# Fitting a minibinder to a fimbrin calponin-homology domain

The surface that the binder covers is a patch of helices and loops where charged side chains lie among aromatic rings and prolines. It belongs to a calponin-homology (CH) domain of fimbrin, an actin-bundling protein, from Dictyostelium discoideum. Nothing here comes from a binding experiment: structures and outcomes alike are computed.

Target sequence: TREEKTFRNWMNSLGVDPFVNNLYEGTYDGLILIQLFDKIYPGLVDHKKVNYPPYKAMGAEMKKIENCNYAIQLGKDCKYSLVGIDGKNVYDKNKTLTLSILWQLMRGHV

Starting binder sequence: SMEIVRETEEILRELRRMPPDDGKVGLLIYRVDAKMKRLISMTRDPEELKREYEEIVELKGLREIVRRAERLARRLRRVLRRDAQ

Computed backbone of the complex, before any changes:
């Protein structure tokens, strides 16, 4: 959609790495969302709390969900409206919740 | 592809200067990994380079990983220039 293209272009303009080609495939493991928080709010992210790849095949899903939970917590720390949302929602590529987080990040950037 | 090589080399230089226990080491390794895989996939015969890279990522020390990855990046620069002709 046009909305999804706008978010992709914005995220990539901030220099997220790797480049985001598909909004939900690019964000479901939590790592790009964490990068966005790091770029918008310098000093906020504690990188020692982040599960960076490579992952063992057993446990990879849990590590990714943990990253998503950390991204949600970062949003709550920034006073985002995320009540009742957990990392599993992001990991499951829930479009409404993912877009809500991205919208709030974009607002925080301006 | 030469832009990706430059980006990879810049990140490796940053890693070389970084304390091994710095919280951002994982992020920089993640970024290098994605770029290396992309560069290798762009070569005419990627299988040997893929195996070499897999050996590098299994090394136990950050300094040795960075040193070997820098060497591979220089090789990739040469290979990709040749392949572009």
């Amino acid at each position: 959609t046009r909305e999804e293209k706008t978010f992709r272009n914005w995220m990539n303009s901030l220099g997220v790495d790797p480049f985001v080609n598909n909004l939900y495939e690019g964000t479901y493991d939590g790592l790009i969302l964490i990068q966005l928080f790091d770029k918008i709010y310098p000093g906020l992210v504690d990188h020692k709390k982040v599960n960076y790849p490579p992952y063992k095949a057993m446990g990879a899903e849990m590590k990714k969900i943990e990253n998503c939970n950390y991204a949600i917590q970062l949003g709550k720390d920034c006073k985002y409206s995320l009540v009742g949302i957990d990392g599993k929602n992001v990991y499951d590529k829930n479009k409404t919740l993912t877009l809500s987080i991205l919208w709030q990040l974009m607002r925080g950037h301006v | 592809s030469m832009e990706i090589v430059r980006e990879t080399e810049e990140i490796l230089r940053e890693l070389r200067r970084m304390p091994p226990d710095d919280g951002k080491v994982g992020l920089l390794i993640y970024r290098v990994d994605a770029k290396m895989k992309r560069l290798i996939s762009m070569t005419r015969d990627p299988e040997e380079l893929k195996r070499e890279y897999e050996e590098i990522v299994e090394l136990k020390g950050l300094r040795e990983i960075v040193r070997r990855a820098e060497r591979l990046a220089r090789r990739l620069r040469r290979v990709l220039r040749r392949d572009a002709q």

The binder is a helical protein of 85 residues that initially has no reliable placement on the target. All mutations are in the binder. Each variant is made from the running best, at first the starting design, and compared with it.

## p.Ile11Val + p.Gly26Pro

What happens with a smaller side chain in helix 1 and a proline in helix 2?

Result: Predicted binding is reduced, and the pair is dropped. Neither design docks convincingly. Proline can disturb a helix, but its effect is not isolated here.

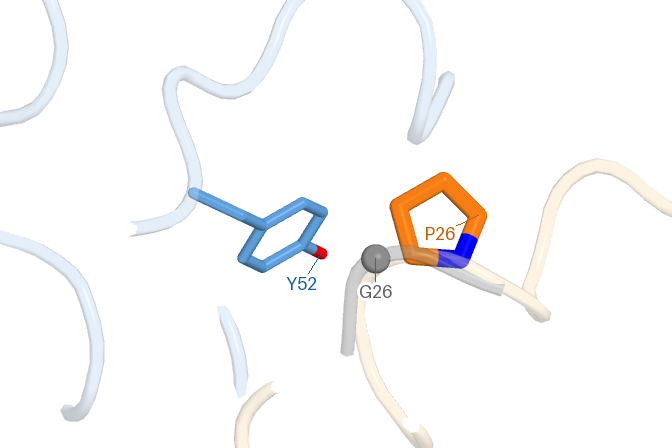
The p.Gly26Pro site, with the old residue in gray, the new one in orange and target Tyr52 in blue. These views use one predicted model apiece and draw its polar contacts as dashes; the text follows the consensus of the predictions, so the two can differ.

## p.Lys24Met

What does exchanging a helix 2 lysine for neutral methionine do?

Result: The variant underperforms in silico and is set aside. The positive charge may be useful, though neither design is placed firmly enough to identify a partner.

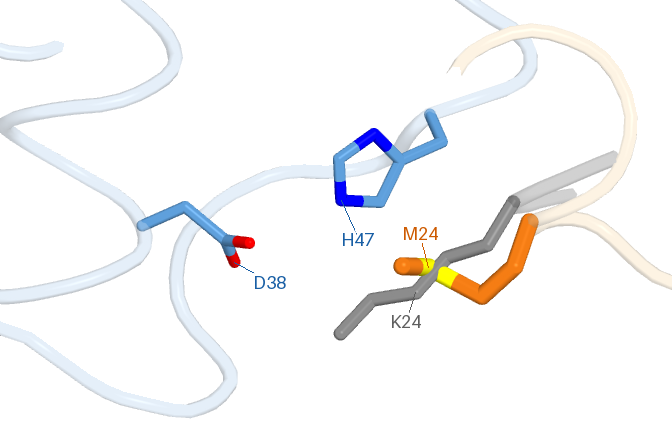
The p.Lys24Met site with target Asp38 and His47.

## p.Asp21Met + p.Gly26Ala + p.Arg31Lys

How does a loop methionine fare alongside two conservative mutations in helix 2?

Result: The modelled interaction gets weaker, so none is kept. The binder's position stays uncertain, and the three effects cannot be separated.

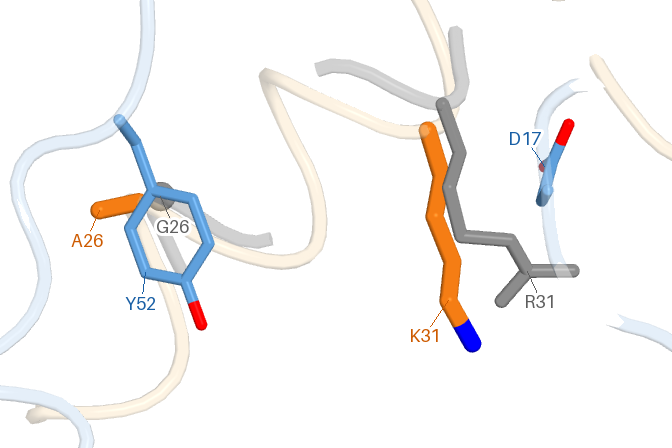
Mutations p.Gly26Ala + p.Arg31Lys with target Asp17 and Tyr52.

## p.Gly26Val + p.Leu27Met

What comes of placing branched valine beside flexible methionine in helix 2?

Result: By the model, this variant is less likely to bind, and it is discarded. The nonpolar pair yields no dependable interface that could explain why.

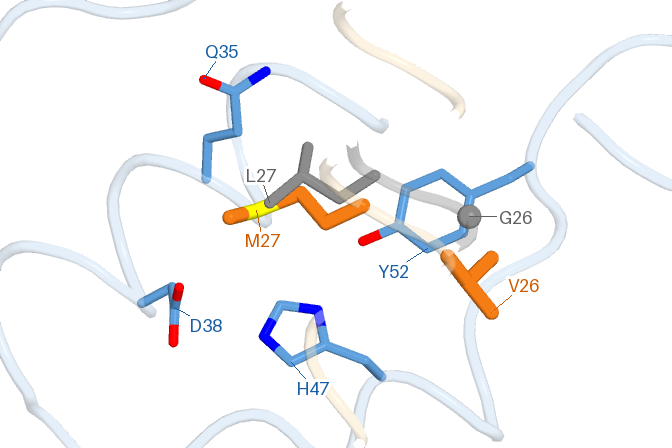
Mutations p.Gly26Val + p.Leu27Met with target Gln35, Asp38, His47 and Tyr52.

## p.Lys24Glu + p.Glu64Arg

What follows from opposite charge reversals in helices 2 and 4?

Result: Predicted binding falls, and the starting design stays. Net charge is preserved, so where the charges sit may matter, but there are no trustworthy contacts to confirm it.

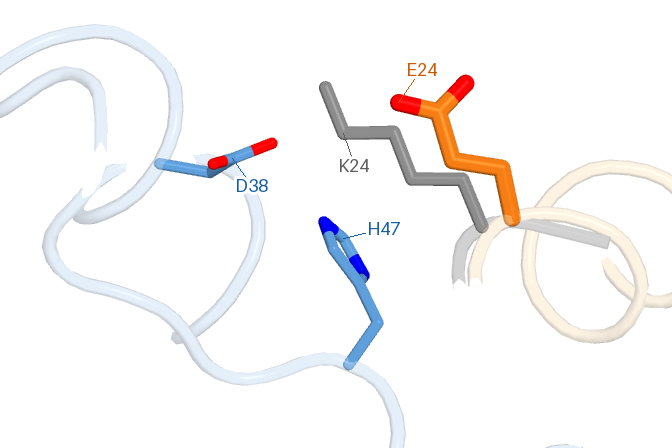
The p.Lys24Glu site with target Asp38 and His47.

## p.Gly23Ala + p.Lys24Glu + p.Leu27Phe

What if a loop glycine becomes alanine while helix 2 gains an acid and an aromatic ring?

Result: The combination underperforms in silico and is dropped. Docking remains unresolved. Glu24 has now appeared in two unfavorable variants, though never alone.

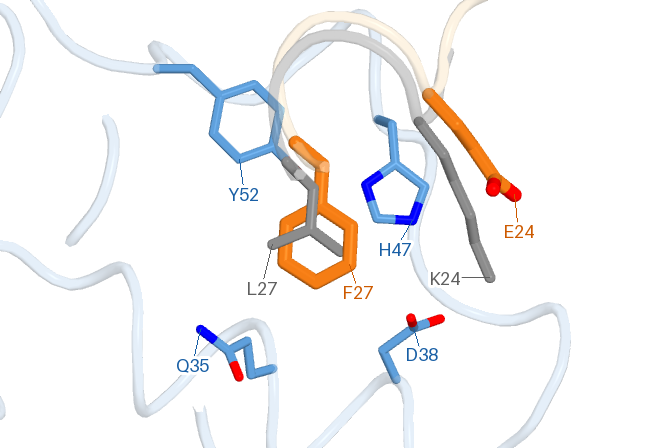
Mutations p.Lys24Glu + p.Leu27Phe with target Gln35, Asp38, His47 and Tyr52.

## p.Ile11Val + p.Lys24Met + p.Lys35Gln

How does the binder respond to valine in helix 1 and neutral replacements for two helix 2 lysines?

Result: Its modelled interaction weakens, and the mutations are left behind. Lost positive charge is a possible cause, but neither design has a clear binding position.

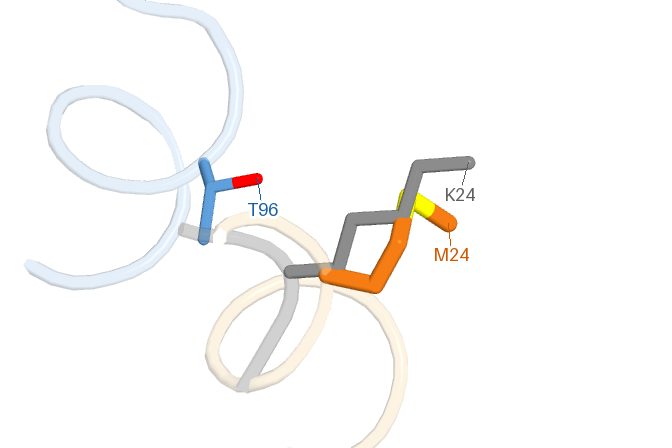
The p.Lys24Met site with target Thr96, the old binder superimposed on the new pose.

## p.Ile11Val

What does shortening this helix 1 side chain do by itself?

Result: Predicted binding is reduced, so isoleucine stays. No reliable target contact accounts for this; losing a carbon might loosen the binder's own packing.

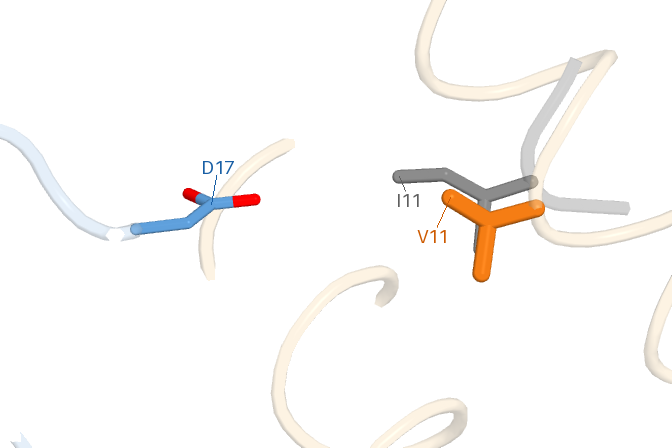
The p.Ile11Val site with target Asp17.

## p.Gly23Ala + p.Lys24Glu + p.Arg44Glu

What if the loop alanine comes with two basic-to-acidic swaps, in helix 2 and a later loop?

Result: The model finds this variant less likely to bind, and it is not kept. The binder gains negative charge, but its uncertain placement leaves the cause open.

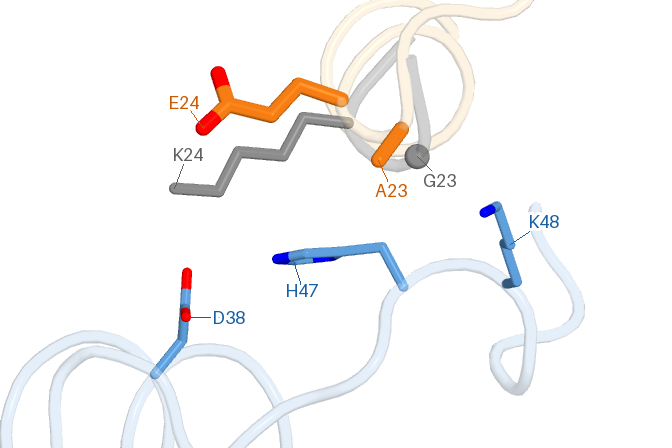
Mutations p.Gly23Ala + p.Lys24Glu with target Asp38, His47 and Lys48.

## p.Lys35Val

How does valine compare with lysine at this helix 2 position?

Result: Valine underperforms in silico and is rejected. It removes a charge and suits helices less well; with neither design securely docked, either could be responsible.

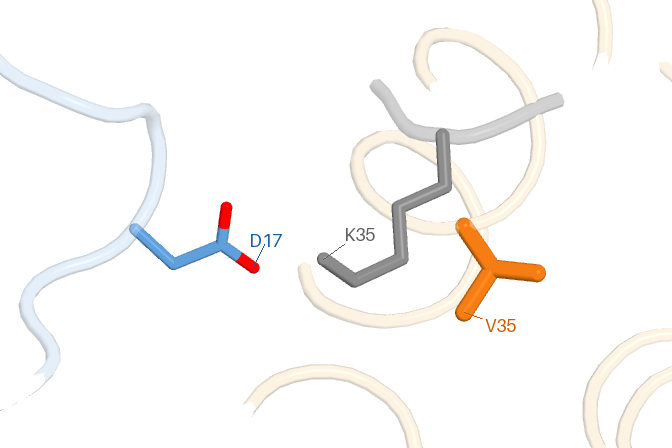
The p.Lys35Val site with target Asp17.

## p.Lys35His

How does histidine compare at the same position?

Result: The modelled interaction gets weaker, still without a settled pose, and lysine remains. Histidine is shorter and mostly neutral, so both single mutations suggest a preference for a long, positive side chain.

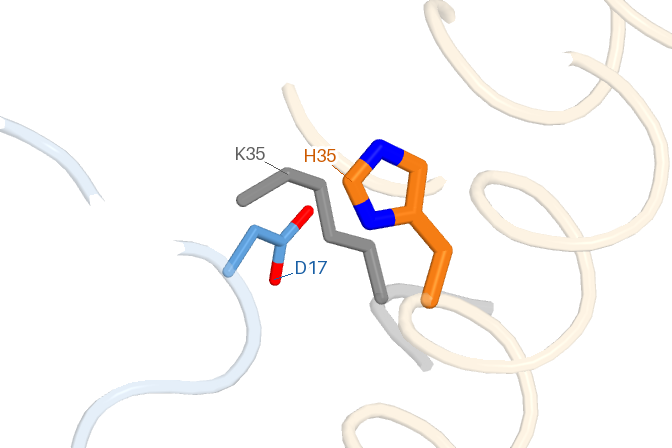
The p.Lys35His site with target Asp17.

## p.Gly26Trp + p.Leu27Gly

What happens when bulk moves from position 27 to position 26 in helix 2?

Result: Predicted binding declines, leaving the starting design as the running best. Contacts are too uncertain to explain the outcome.

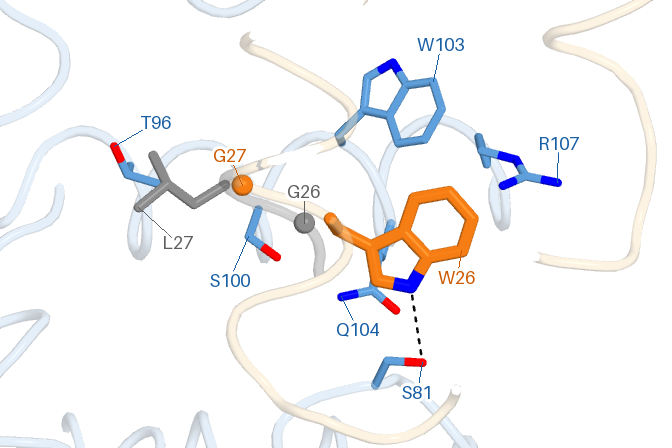
Mutations p.Gly26Trp + p.Leu27Gly with target Ser81, Thr96, Ser100, Trp103, Gln104 and Arg107, the old binder superimposed on the new pose.

## p.Gly23Ala + p.Gly26Lys + p.Leu27Tyr

What if the loop alanine is joined by lysine and tyrosine in helix 2?

Result: Predicted binding is greatly improved, and this variant becomes the running best. Where there was no dependable interface, the binder now takes a defined position. Its Ala23 rests against target Lys48, and its Lys26 lies against target Tyr52. Binder Tyr27 fits among target Gln35, His47 and Tyr52 and forms a hydrogen bond to target Asp38.

Tyrosine plausibly suits this partly aromatic, partly polar spot by offering both a ring and a hydroxyl, while lysine's long hydrocarbon stem can cover a neighboring ring. Ala23 also appeared in two unfavorable variants, so it does not guarantee a gain. The credit belongs to the three mutations together.

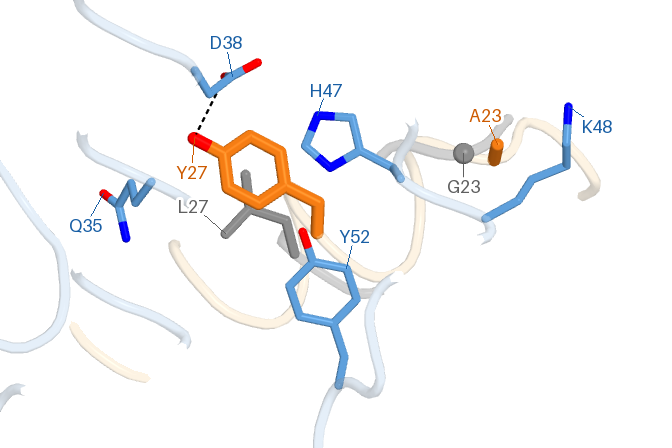
Mutations p.Gly23Ala + p.Leu27Tyr with target Gln35, Asp38, His47, Lys48 and Tyr52.

## p.Lys24Arg

What does exchanging one positive side chain for another do at the start of helix 2?

Result: The variant outperforms the running best in silico and replaces it. Both lysine and arginine lean on target His47, so no new partner explains the gain. Arginine's flat guanidinium group may sit better against the histidine ring while preserving the charge.

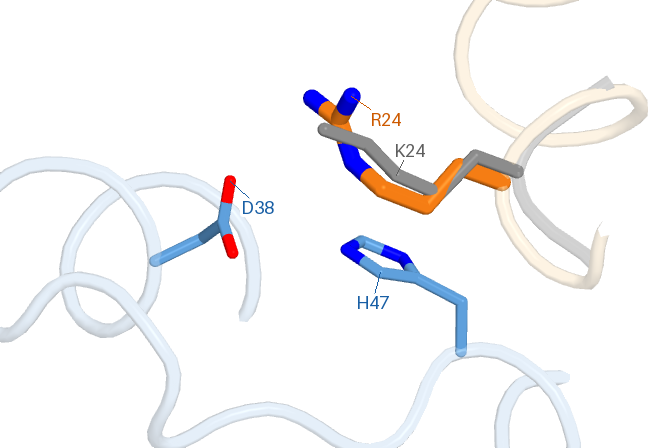
The p.Lys24Arg site with target Asp38 and His47.

## p.Arg31His + p.Arg38Tyr

What follows when two helix 2 arginines give way to rings?

Result: The modelled interaction gets much weaker, and both arginines are retained. In the running best, binder Arg31 lies against target Asp17 in a salt bridge and donates hydrogen bonds to target Gln35 and the backbone of target Gly15. Binder Arg38 contacts target Phe19. After the mutations, the model can no longer place the binder reliably. Histidine probably lacks the reach and charge for that network, though Tyr38 may contribute to the loss.

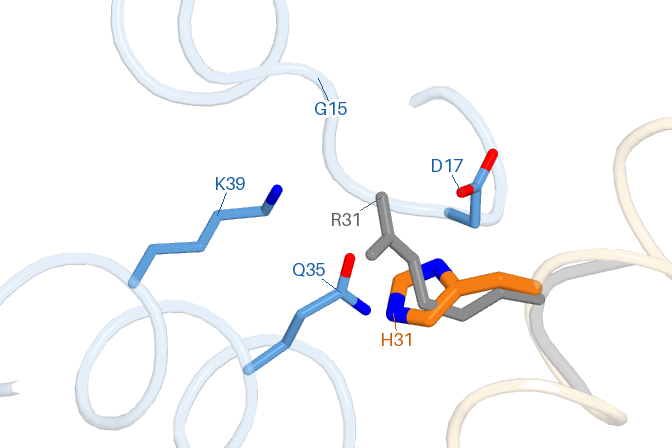
The p.Arg31His site with target Gly15, Asp17, Gln35 and Lys39, the variant superimposed on the earlier design's pose.

## p.Arg31Leu

How does nonpolar leucine fare at position 31, with nothing else changed?

Result: By the model, the variant is far less likely to bind, so Arg31 stays. This mutation alone is enough to lose the defined pose. Leucine removes a positive charge close to target Lys39, but its side chain forms neither salt bridges nor hydrogen bonds. Arginine's links to target Gly15, Asp17 and Gln35 apparently outweigh any repulsion.

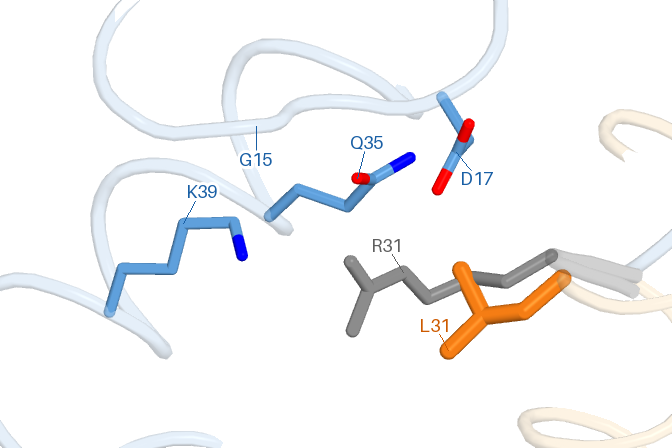
The p.Arg31Leu site with target Gly15, Asp17, Gln35 and Lys39.

## p.Ile11Leu + p.Asp33Tyr

What comes of reshaping a nonpolar side chain in helix 1 and replacing a helix 2 acid with tyrosine?

Result: The modelled interaction gets stronger, and both mutations are carried forward. Neither position touches the target consistently, before or after, so contacts do not explain the gain. Better packing within the binder is one possibility, and neither mutation can be credited alone.

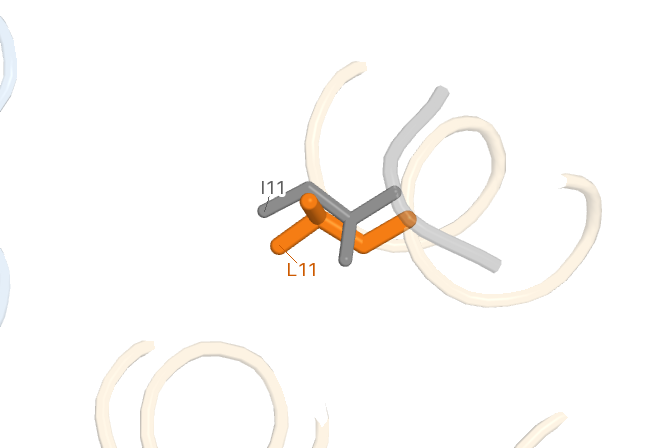
The p.Ile11Leu site, with no target residue near enough to be drawn.

## The final design

The overall best carries p.Ile11Leu + p.Gly23Ala + p.Lys24Arg + p.Gly26Lys + p.Leu27Tyr + p.Asp33Tyr. Its predicted binding is far better than that of the starting design, and its interface is modelled with confidence.

Final binder sequence: SMEIVRETEELLRELRRMPPDDARVKYLIYRVYAKMKRLISMTRDPEELKREYEEIVELKGLREIVRRAERLARRLRRVLRRDAQ

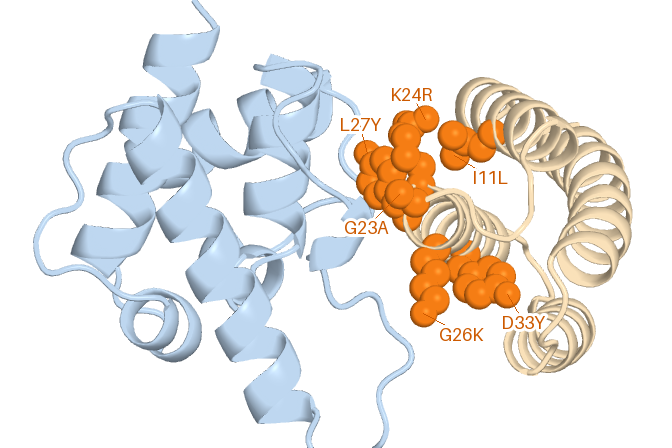
The whole final complex, with the target pale blue, the binder pale orange and side chains that differ from the start as orange spheres.

## What does this target want from a binder?

The predictions favor one helix, here helix 2, presenting aromatic and long, positive side chains. Near its start, they favor small Ala23 against target Lys48, Arg24 against target His47, Lys26 against target Tyr52, and Tyr27 among target Gln35, His47 and Tyr52. Further along, two positions that were never varied supply packing: aromatic Tyr30 meets target Pro18, Leu31, Tyr52 and Pro53, and small Ala34 meets target Asp17 and Pro18.

The clearest predicted need is arginine at binder position 31, which pairs with target Asp17 and bonds to the backbone of target Gly15. Binder Lys35 also forms a salt bridge with that aspartate, and binder Arg38 rests on target Phe19. The hydrogen bonds from Tyr27 to target Asp38 and from Arg31 to target Gln35 do not persist in the final model, so they seem less essential.

Away from the interface, the predictions favor Leu11 and Tyr33 as a pair. They argue most strongly against trading Arg31 for a shorter, uncharged residue. With less structural support, they also argue against valine at position 11 and against removing the positive charge at 24 or 35.